Side-chain swaps in a minibinder against bacterial thioredoxin

The target was a bacterial thioredoxin.

Target sequence: MAQPFAVTTETFENEVLKSDVPVLVDFWASWCAPCRQVAPVMDEIAAEYDGAVKVAKVDVDAESALAGHFGISSIPTIALFEPGEQPKAVVGALPKEMVESAFELDRFSKK

Starting binder sequence: MSIEEAKKLARKKKRELKEKLPEFSAILEFEEEDGKLSLTVYVEFKGIKLSASGRKNAVEKFFEQLENFAREIKEKYQ

Modelled complex:
Amino acid sequence: MAQPFAVTTETFENEVLKSDVPVLVDFWASWCAPCRQVAPVMDEIAAEYDGAVKVAKVDVDAESALAGHFGISSIPTIALFEPGEQPKAVVGALPKEMVESAFELDRFSKK
Amino acid sequence: MSIEEAKKLARKKKRELKEKLPEFSAILEFEEEDGKLSLTVYVEFKGIKLSASGRKNAVEKFFEQLENFAREIKEKYQ
């Protein structure tokens, strides 16, 4: 069963940008209570979309250069990286159904 | 900026958010640890709850990003 995996500044290009499947990235930090609220949602998505969408986590304190590159000032920020597409992002902890709707995730596994 | 200056700015930004988006309720909470300030804002619109956190050195950017997303929620679910 797939689970969210940690990504660093050094692994981001290969694991996210060069991924053959879409990657949903959770930008988070340990001091962020809403980040802890959304973590179970991201766990559920990783398991449900196994093989179709990957879920990555980026600790913005450990990976400050990467977070700075994307201009992350509000967390959680959840961003979808699709092959050949510009990334799309949402800000804040949201219910699972709203995360799925925001990124139209039903395109990938439930059909 | 100092922690107290950041808190004053955050309270001002929350008031501005309520003025711009009166349909949203908003609660602002602060947490201090090791001389660092974090803030969390909880908003609700028509039963839809969202929350986000930021640091004192990014209060303006934090509220800008939060407001932008709140407007997207309003547009989609009004």

None of these binders was made or tested, so all structures and binding effects below are predictions.

The first mutant combined E23D, A58G and F69R, and the verdict was a gain in predicted binding. In the binder's second helix, Phe69 had rested against the target's Val90, Val91 and Leu94. Arg69 kept the two valines and let go of Leu94, while the binder's Leu50 picked up a contact with the target's Gly92. Arginine can lay the hydrocarbon part of its side chain against valines and leave its charged tip in water, which may have suited this spot.

The other two swaps were in binder loops. Position 23 had no lasting contact as either glutamate or aspartate, and Gly58 lost the faint touch that alanine had made with the target's Ser73. Position 69 was the most involved in the interface, but its effect could not be separated from the others. All three swaps were carried forward.

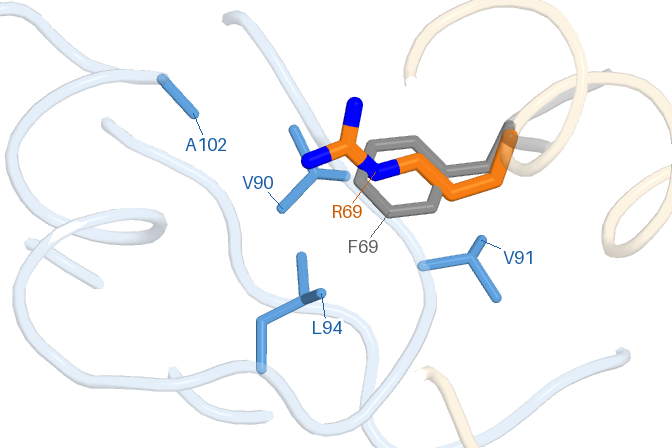
F69R, with the binder's old side chain in gray, its new one in orange, and the target's Val90, Val91, Leu94 and Ala102 in blue. These views use one predicted model apiece and draw its polar contacts as dashes; only those that persist from model to model count as bonds in the text.

In the presence of I73L, predicted binding appeared about the same as for the best design so far. Ile73, in the binder's second helix, had only grazed the target's Leu94, and leucine did likewise. Exchanging two hydrophobic side chains of equal size at such a marginal contact probably changed little. The swap was not kept.

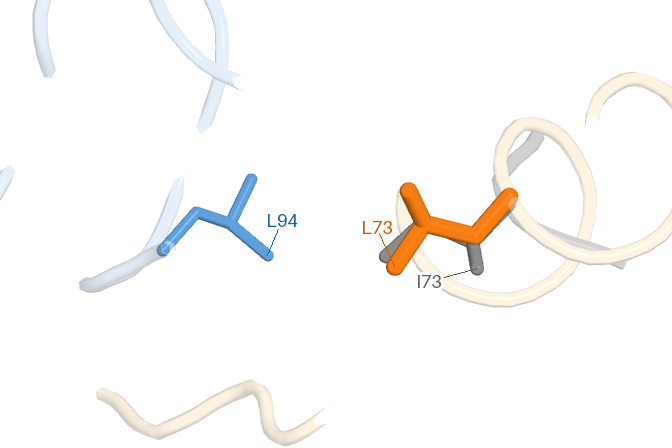
The binder's I73L swap beside the target's Leu94.

The S53Y mutant's computed affinity was far lower than that of the best design so far. Ser53, in the binder's third strand, had sat against the target's Trp31 and Cys32, and its backbone had formed a hydrogen bond with the backbone of the target's Ile75. With tyrosine there, the binder could not be placed reliably on the target, so there were no new contacts to compare. Backbone pairing brings two chains very close together, and a likely explanation is that serine fitted a space too small for an aromatic ring. Ser53 stayed.

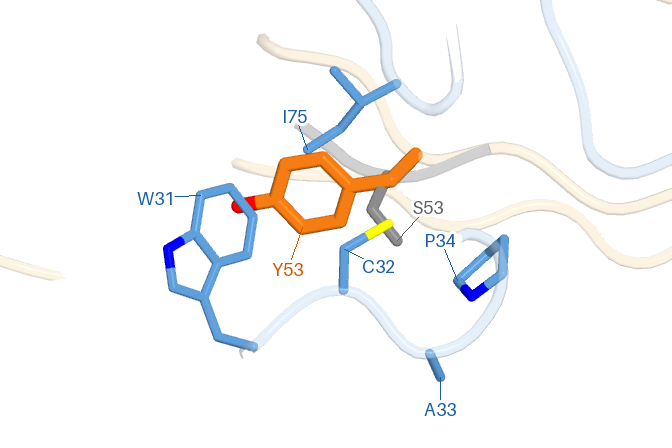
The binder's S53Y swap with the target's Trp31, Cys32, Ala33, Pro34 and Ile75.

With I27E, E31D and R71K, the modelled complex seemed about as tightly bound as with the best design so far. Binder positions 27, in the first strand, and 71, in the second helix, had no lasting contact with the target before or after. The binder's Glu31, also in the first strand, had brushed the target's Trp31, and the shorter aspartate lost that touch. These positions apparently contributed little to the interface, and none of the swaps was kept.

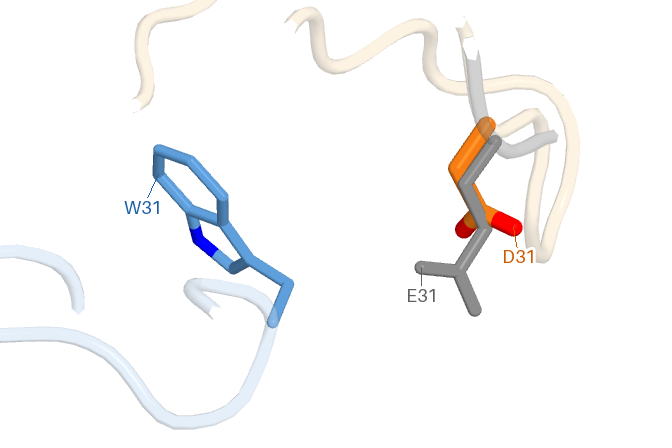
The binder's E31D swap near the target's Trp31.

With G54F, R55I and R69V, the binder was predicted to hold the target about as firmly as the best design so far. Its contacts nevertheless shifted considerably. In the third strand, Arg55 had leaned on the target's Trp31, whereas Ile55 also reached Ser73, Ser74 and Ile75 and made a backbone-to-backbone hydrogen bond with Ser73. The binder's neighbouring Lys56 settled against Ser73 and paired with its backbone too. Phe54, like the glycine before it, only skimmed the target.

There were losses as well. Val69 traded the target's Val90 and Val91 for Leu94, and the binder's Ile48 moved from the target's Met98 to Pro95. The binder's Ser38 and Ser53 came away from the target's Trp31 and Cys32, respectively. The gains and losses may have cancelled, and the swaps were left behind.

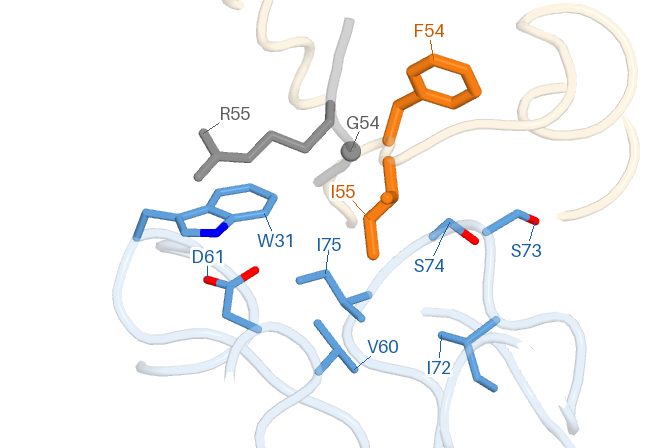
The binder's R55I and G54F swaps among target residues including Trp31, Ser73, Ser74 and Ile75.

Predicted affinity for the Q65G mutant went down relative to the best design so far. From the binder's second helix, Gln65 had hydrogen-bonded to the backbone of the target's Gly71 and Ser74 and to the Ser74 side chain. Glycine made no lasting contact. The binder's Phe62 also lost its backbone hydrogen bond to Ser74, and Arg69 slipped off the target's Val91. A glutamine amide both donates and accepts hydrogen bonds, which probably suited the exposed polar groups of this target loop, and glycine may also have loosened the helix. Gln65 was retained.

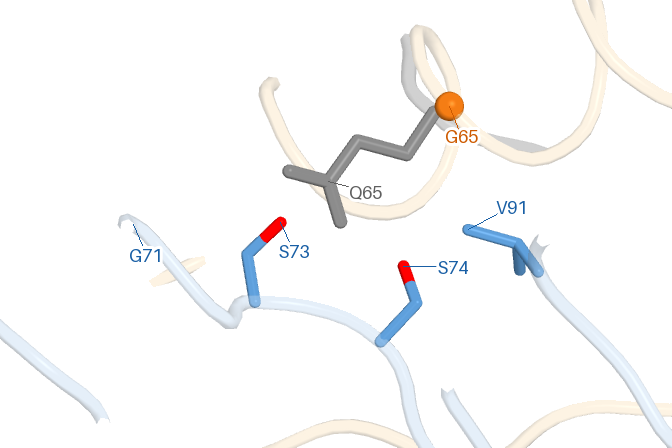
The binder's Q65G swap with the target's Gly71, Ser73, Ser74 and Val91.

For S51Y, K61T and Y77V together, the verdict was a large loss in predicted binding against the best design so far. Ser51, in the binder's third strand, had touched the target's Pro34, hydrogen-bonded to Gln37 and paired with the backbone of Ala93. Tyr51 kept the Pro34 contact and the pairing, but lay against Gln37 without the hydrogen bond. In the second helix, Thr61 met the target's Ser73 as lysine had, while Val77 lost the contact that Tyr77 had made with the target's Met98. Aromatic rings pair well with methionine, so the missing ring may have mattered, as may the lost hydrogen bond or the added bulk at position 51. All three swaps were dropped.

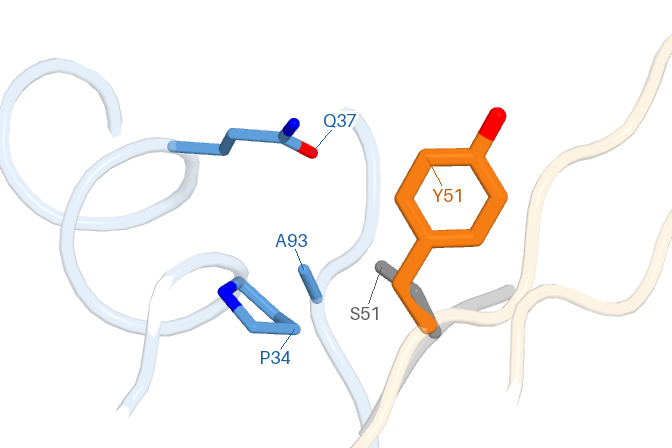
The binder's S51Y swap with the target's Pro34, Gln37 and Ala93.

In the presence of R69Y, modelled binding appeared diminished compared with the best design so far. Tyrosine kept arginine's contacts with the target's Val90 and Val91 and added Leu94. The binder's Phe62 and Gln65 also gained contact with the target's Ser73, and its Lys76 gained a hydrogen bond to the backbone of the target's Ser101. These added contacts did not explain the decline, though the single swap suggested that an aromatic ring was a poorer fit here than a flexible chain. It was not kept.

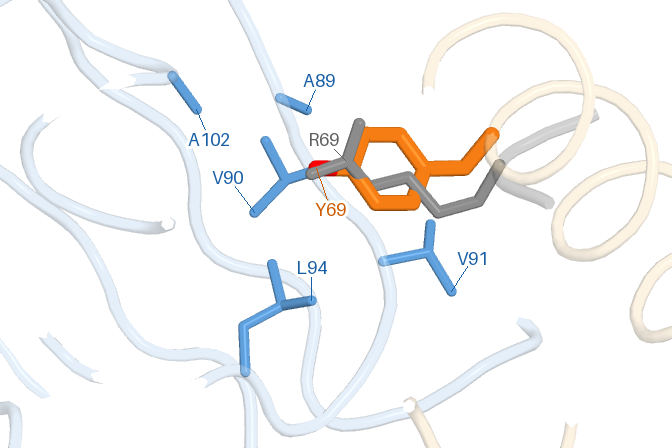
The binder's R69Y swap with the target's Ala89, Val90, Val91, Leu94 and Ala102.

The R69Q mutant's predicted affinity was higher than that of the best design so far. Gln69 still lay against the target's Val90 and Val91, and it added a hydrogen bond to the backbone of Val91. One helical turn away, the binder's Gln65 gained contacts with the target's Ser73 and Val91. Even a strand of hydrophobic residues has polar backbone groups, and glutamine seemingly had the length and chemistry to satisfy one while covering the valines. R69Q was carried forward, making this mutant the best design so far.

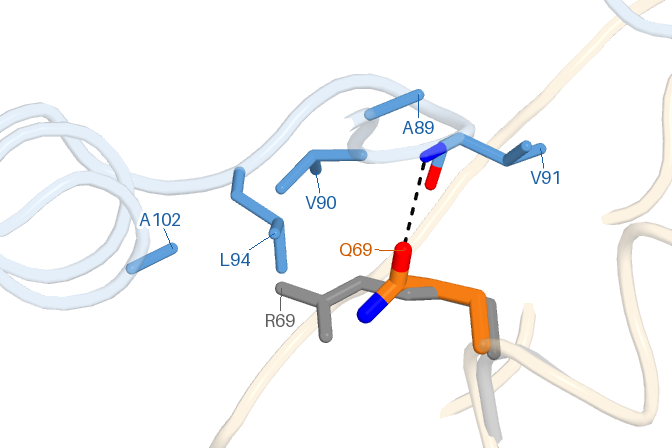
The binder's R69Q swap with the target's Ala89, Val90, Val91, Leu94 and Ala102.

With S38Y, I48Y and Q65W, the modelled complex seemed far more loosely bound than with the best design so far. Tyr38, in the binder's second strand, and Tyr48, in the third, kept the same target partners as before, Trp31 and Met98 respectively. Trp65 still touched the target's Val91 but lost all of glutamine's hydrogen bonds to Gly71, Ser73 and Ser74. A new salt bridge from the binder's Arg55 to the target's Asp61 did not compensate, nor did a hydrogen bond from the binder's Lys61 to the Gly71 backbone. Given the Q65G result, losing Gln65 was a plausible cause, though the two bulky tyrosines may have contributed. The swaps were discarded.

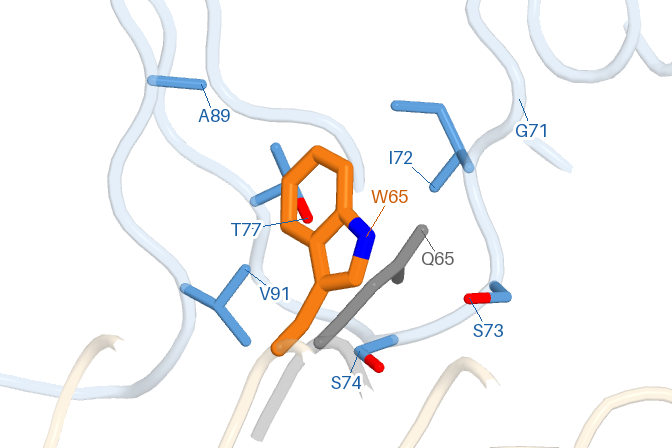
The binder's Q65W swap among target residues including Gly71, Ser73, Ser74 and Val91.

With S51V, S53Y and Y77H, the binder was predicted to hold the target far less firmly than the best design so far. The binder's Ser51 and Ser53 had paired with the backbone of the target's Ala93 and Ile75, and its Tyr77 had rested on the target's Met98. The mutant gave no trustworthy bound arrangement. S53Y had done the same by itself and could have accounted for this result, so little was learned about the other two swaps. None was kept.

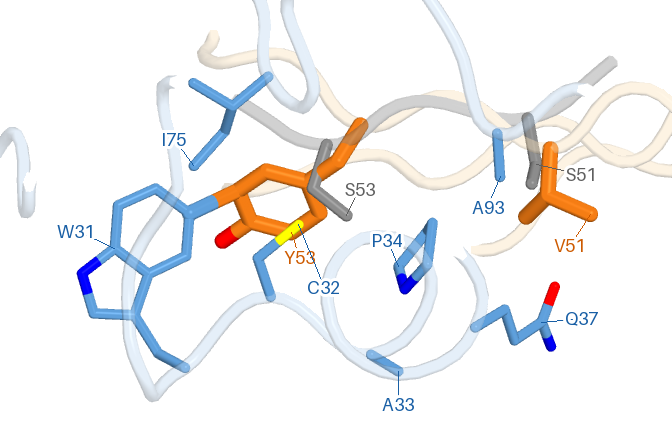
The binder's S53Y and S51V swaps among target residues including Trp31, Cys32, Pro34, Gln37, Ile75 and Ala93.

Predicted affinity for the mutant with K8E, I27E and Q69F fell far below that of the best design so far. Phe69 covered the target's Val90 and Val91 but could not make glutamine's hydrogen bond to the Val91 backbone, and the binder's Gln65 lost its own contact with Val91. Binder positions 8, in the first helix, and 27 had no lasting target contact in either form. The contacts therefore pointed to position 69, in line with the tyrosine result, although the added negative charge could have acted indirectly. The swaps were dropped.

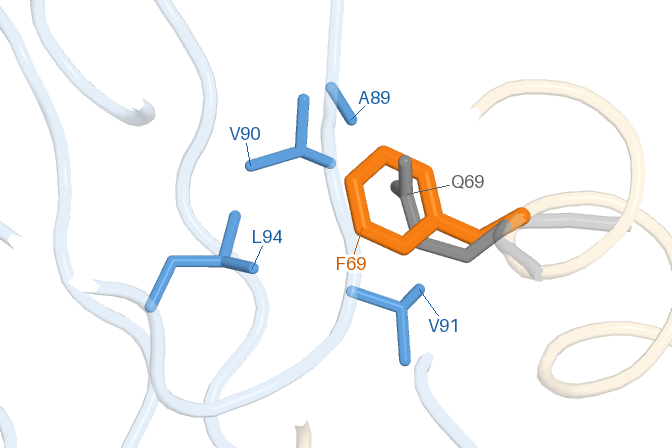
The binder's Q69F swap with the target's Ala89, Val90, Val91 and Leu94.

For T40I, the verdict on predicted binding was neutral against the best design so far. Thr40, in the binder's second strand, had rested on the target's Pro34, and isoleucine did the same. Both are branched near the backbone and can offer a methyl group to a proline ring, which may be why either served. The binder's Gln65 lost its contact with the target's Val91 at no evident net cost. Thr40 stayed.

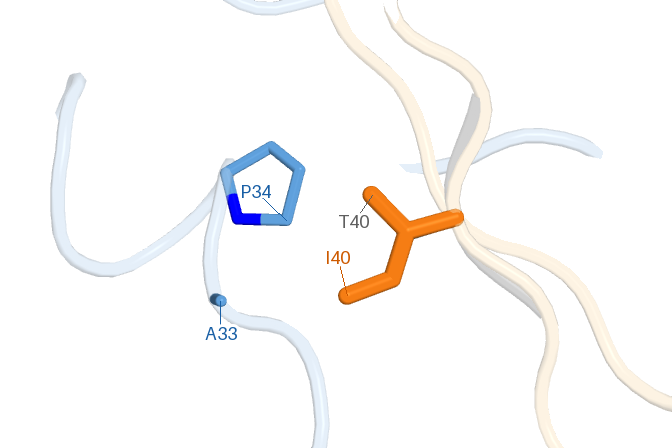
The binder's T40I swap beside the target's Ala33 and Pro34.

In the presence of K49R, computed binding appeared essentially unchanged from the best design so far. Lys49, in the binder's third strand, had made only glancing contact with the target's Ala93, Leu94 and Pro95, and so did arginine. One long, positively charged side chain seemed as good as the other, and the swap was not adopted.

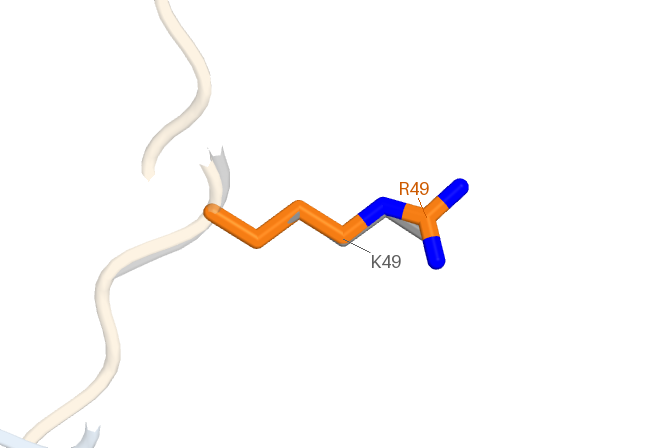
The binder's K49R swap, with no target residue near enough to be drawn.

The mutant carrying L50F, R55G and Q69M had a lower predicted affinity than the best design so far. In the binder's third strand, Phe50 kept leucine's contact with the target's Leu94 but lost Gly92, and Gly55 only brushed the target's Trp31, where arginine had lain against it. Met69 reached the target's Val90, Val91 and Leu94 but lacked the hydrogen bond to Val91. Elsewhere, the binder's Gln65 shifted its packing from Val91 to the target's Ser74, and its Lys76 bonded to the backbone of the target's Ser101. Each swap gave up an interaction, so none could be singled out, and none was kept.

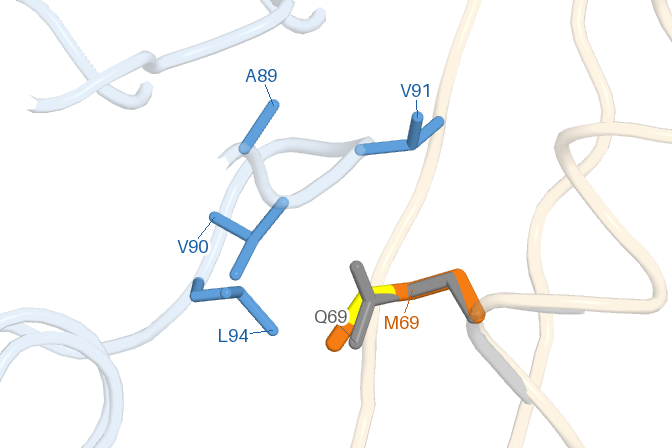
The binder's Q69M swap with the target's Ala89, Val90, Val91 and Leu94.

With S38A, K49Y and R55M, the predicted complex seemed more loosely bound than with the best design so far. The binder's Ala38 and Met55 both met the target's Trp31, as serine and arginine had, and Tyr49 skimmed the target's Ala93, Leu94 and Pro95 as lysine had. The only contact lost was between the binder's Gln65 and the target's Val91, which T40I had also lost without harm, so the contacts did not explain this result. The swaps were not kept.

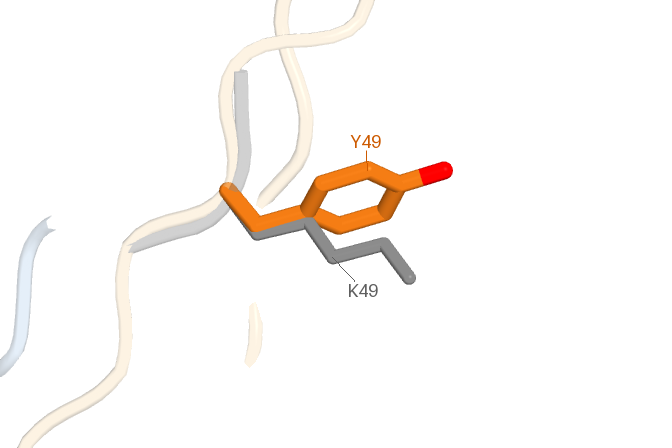
The binder's K49Y swap, with no target residue close enough to show.

The best design overall was the R69Q mutant, which differed from the starting binder by E23D, A58G and F69Q. It was predicted to bind far better than the start, and its interface was modelled with confidence.

Final binder sequence: MSIEEAKKLARKKKRELKEKLPDFSAILEFEEEDGKLSLTVYVEFKGIKLSASGRKNGVEKFFEQLENQAREIKEKYQ

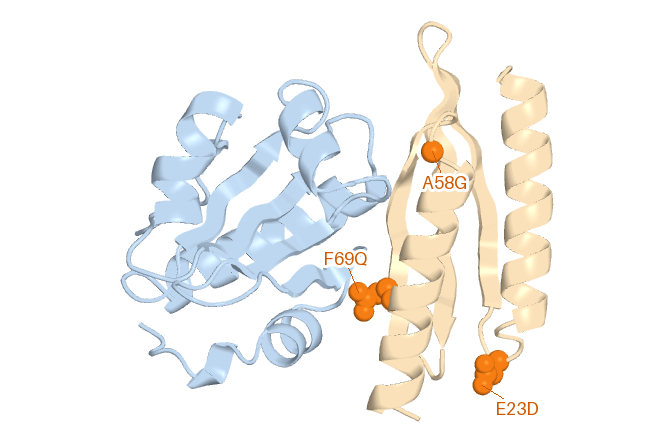
The whole final complex, with the target in pale blue, the binder in pale orange, and the side chains that differ from the start as orange spheres.

Against this target, the predictions favored a binder that hydrogen-bonded to exposed backbone. In the binder's third strand, Ser51 and Ser53 paired with the target's Ala93 and Ile75, and a small side chain was favored at 53 and, less certainly, at 51. In the second helix, glutamine was favored at 65, facing the target's Gly71, Ser73 and Ser74, and at 69, where it covered Val90 and Val91 and bonded to the Val91 backbone. Around these bonds, the binder's Ser38 and Arg55 met the target's Trp31, threonine or isoleucine at 40 met Pro34, Leu50 met Gly92 and Leu94, and Ile48 and Tyr77 gave Met98 hydrophobic cover.

The predictions argued against tyrosine at binder position 53, removing the amide at 65, and aromatic rings at 69, even when a ring touched more of the target. Shortening Tyr77 was also suspect, though it was tried only alongside other swaps. Conservative swaps at the fringe, such as at binder positions 49 and 73, offered no predicted benefit.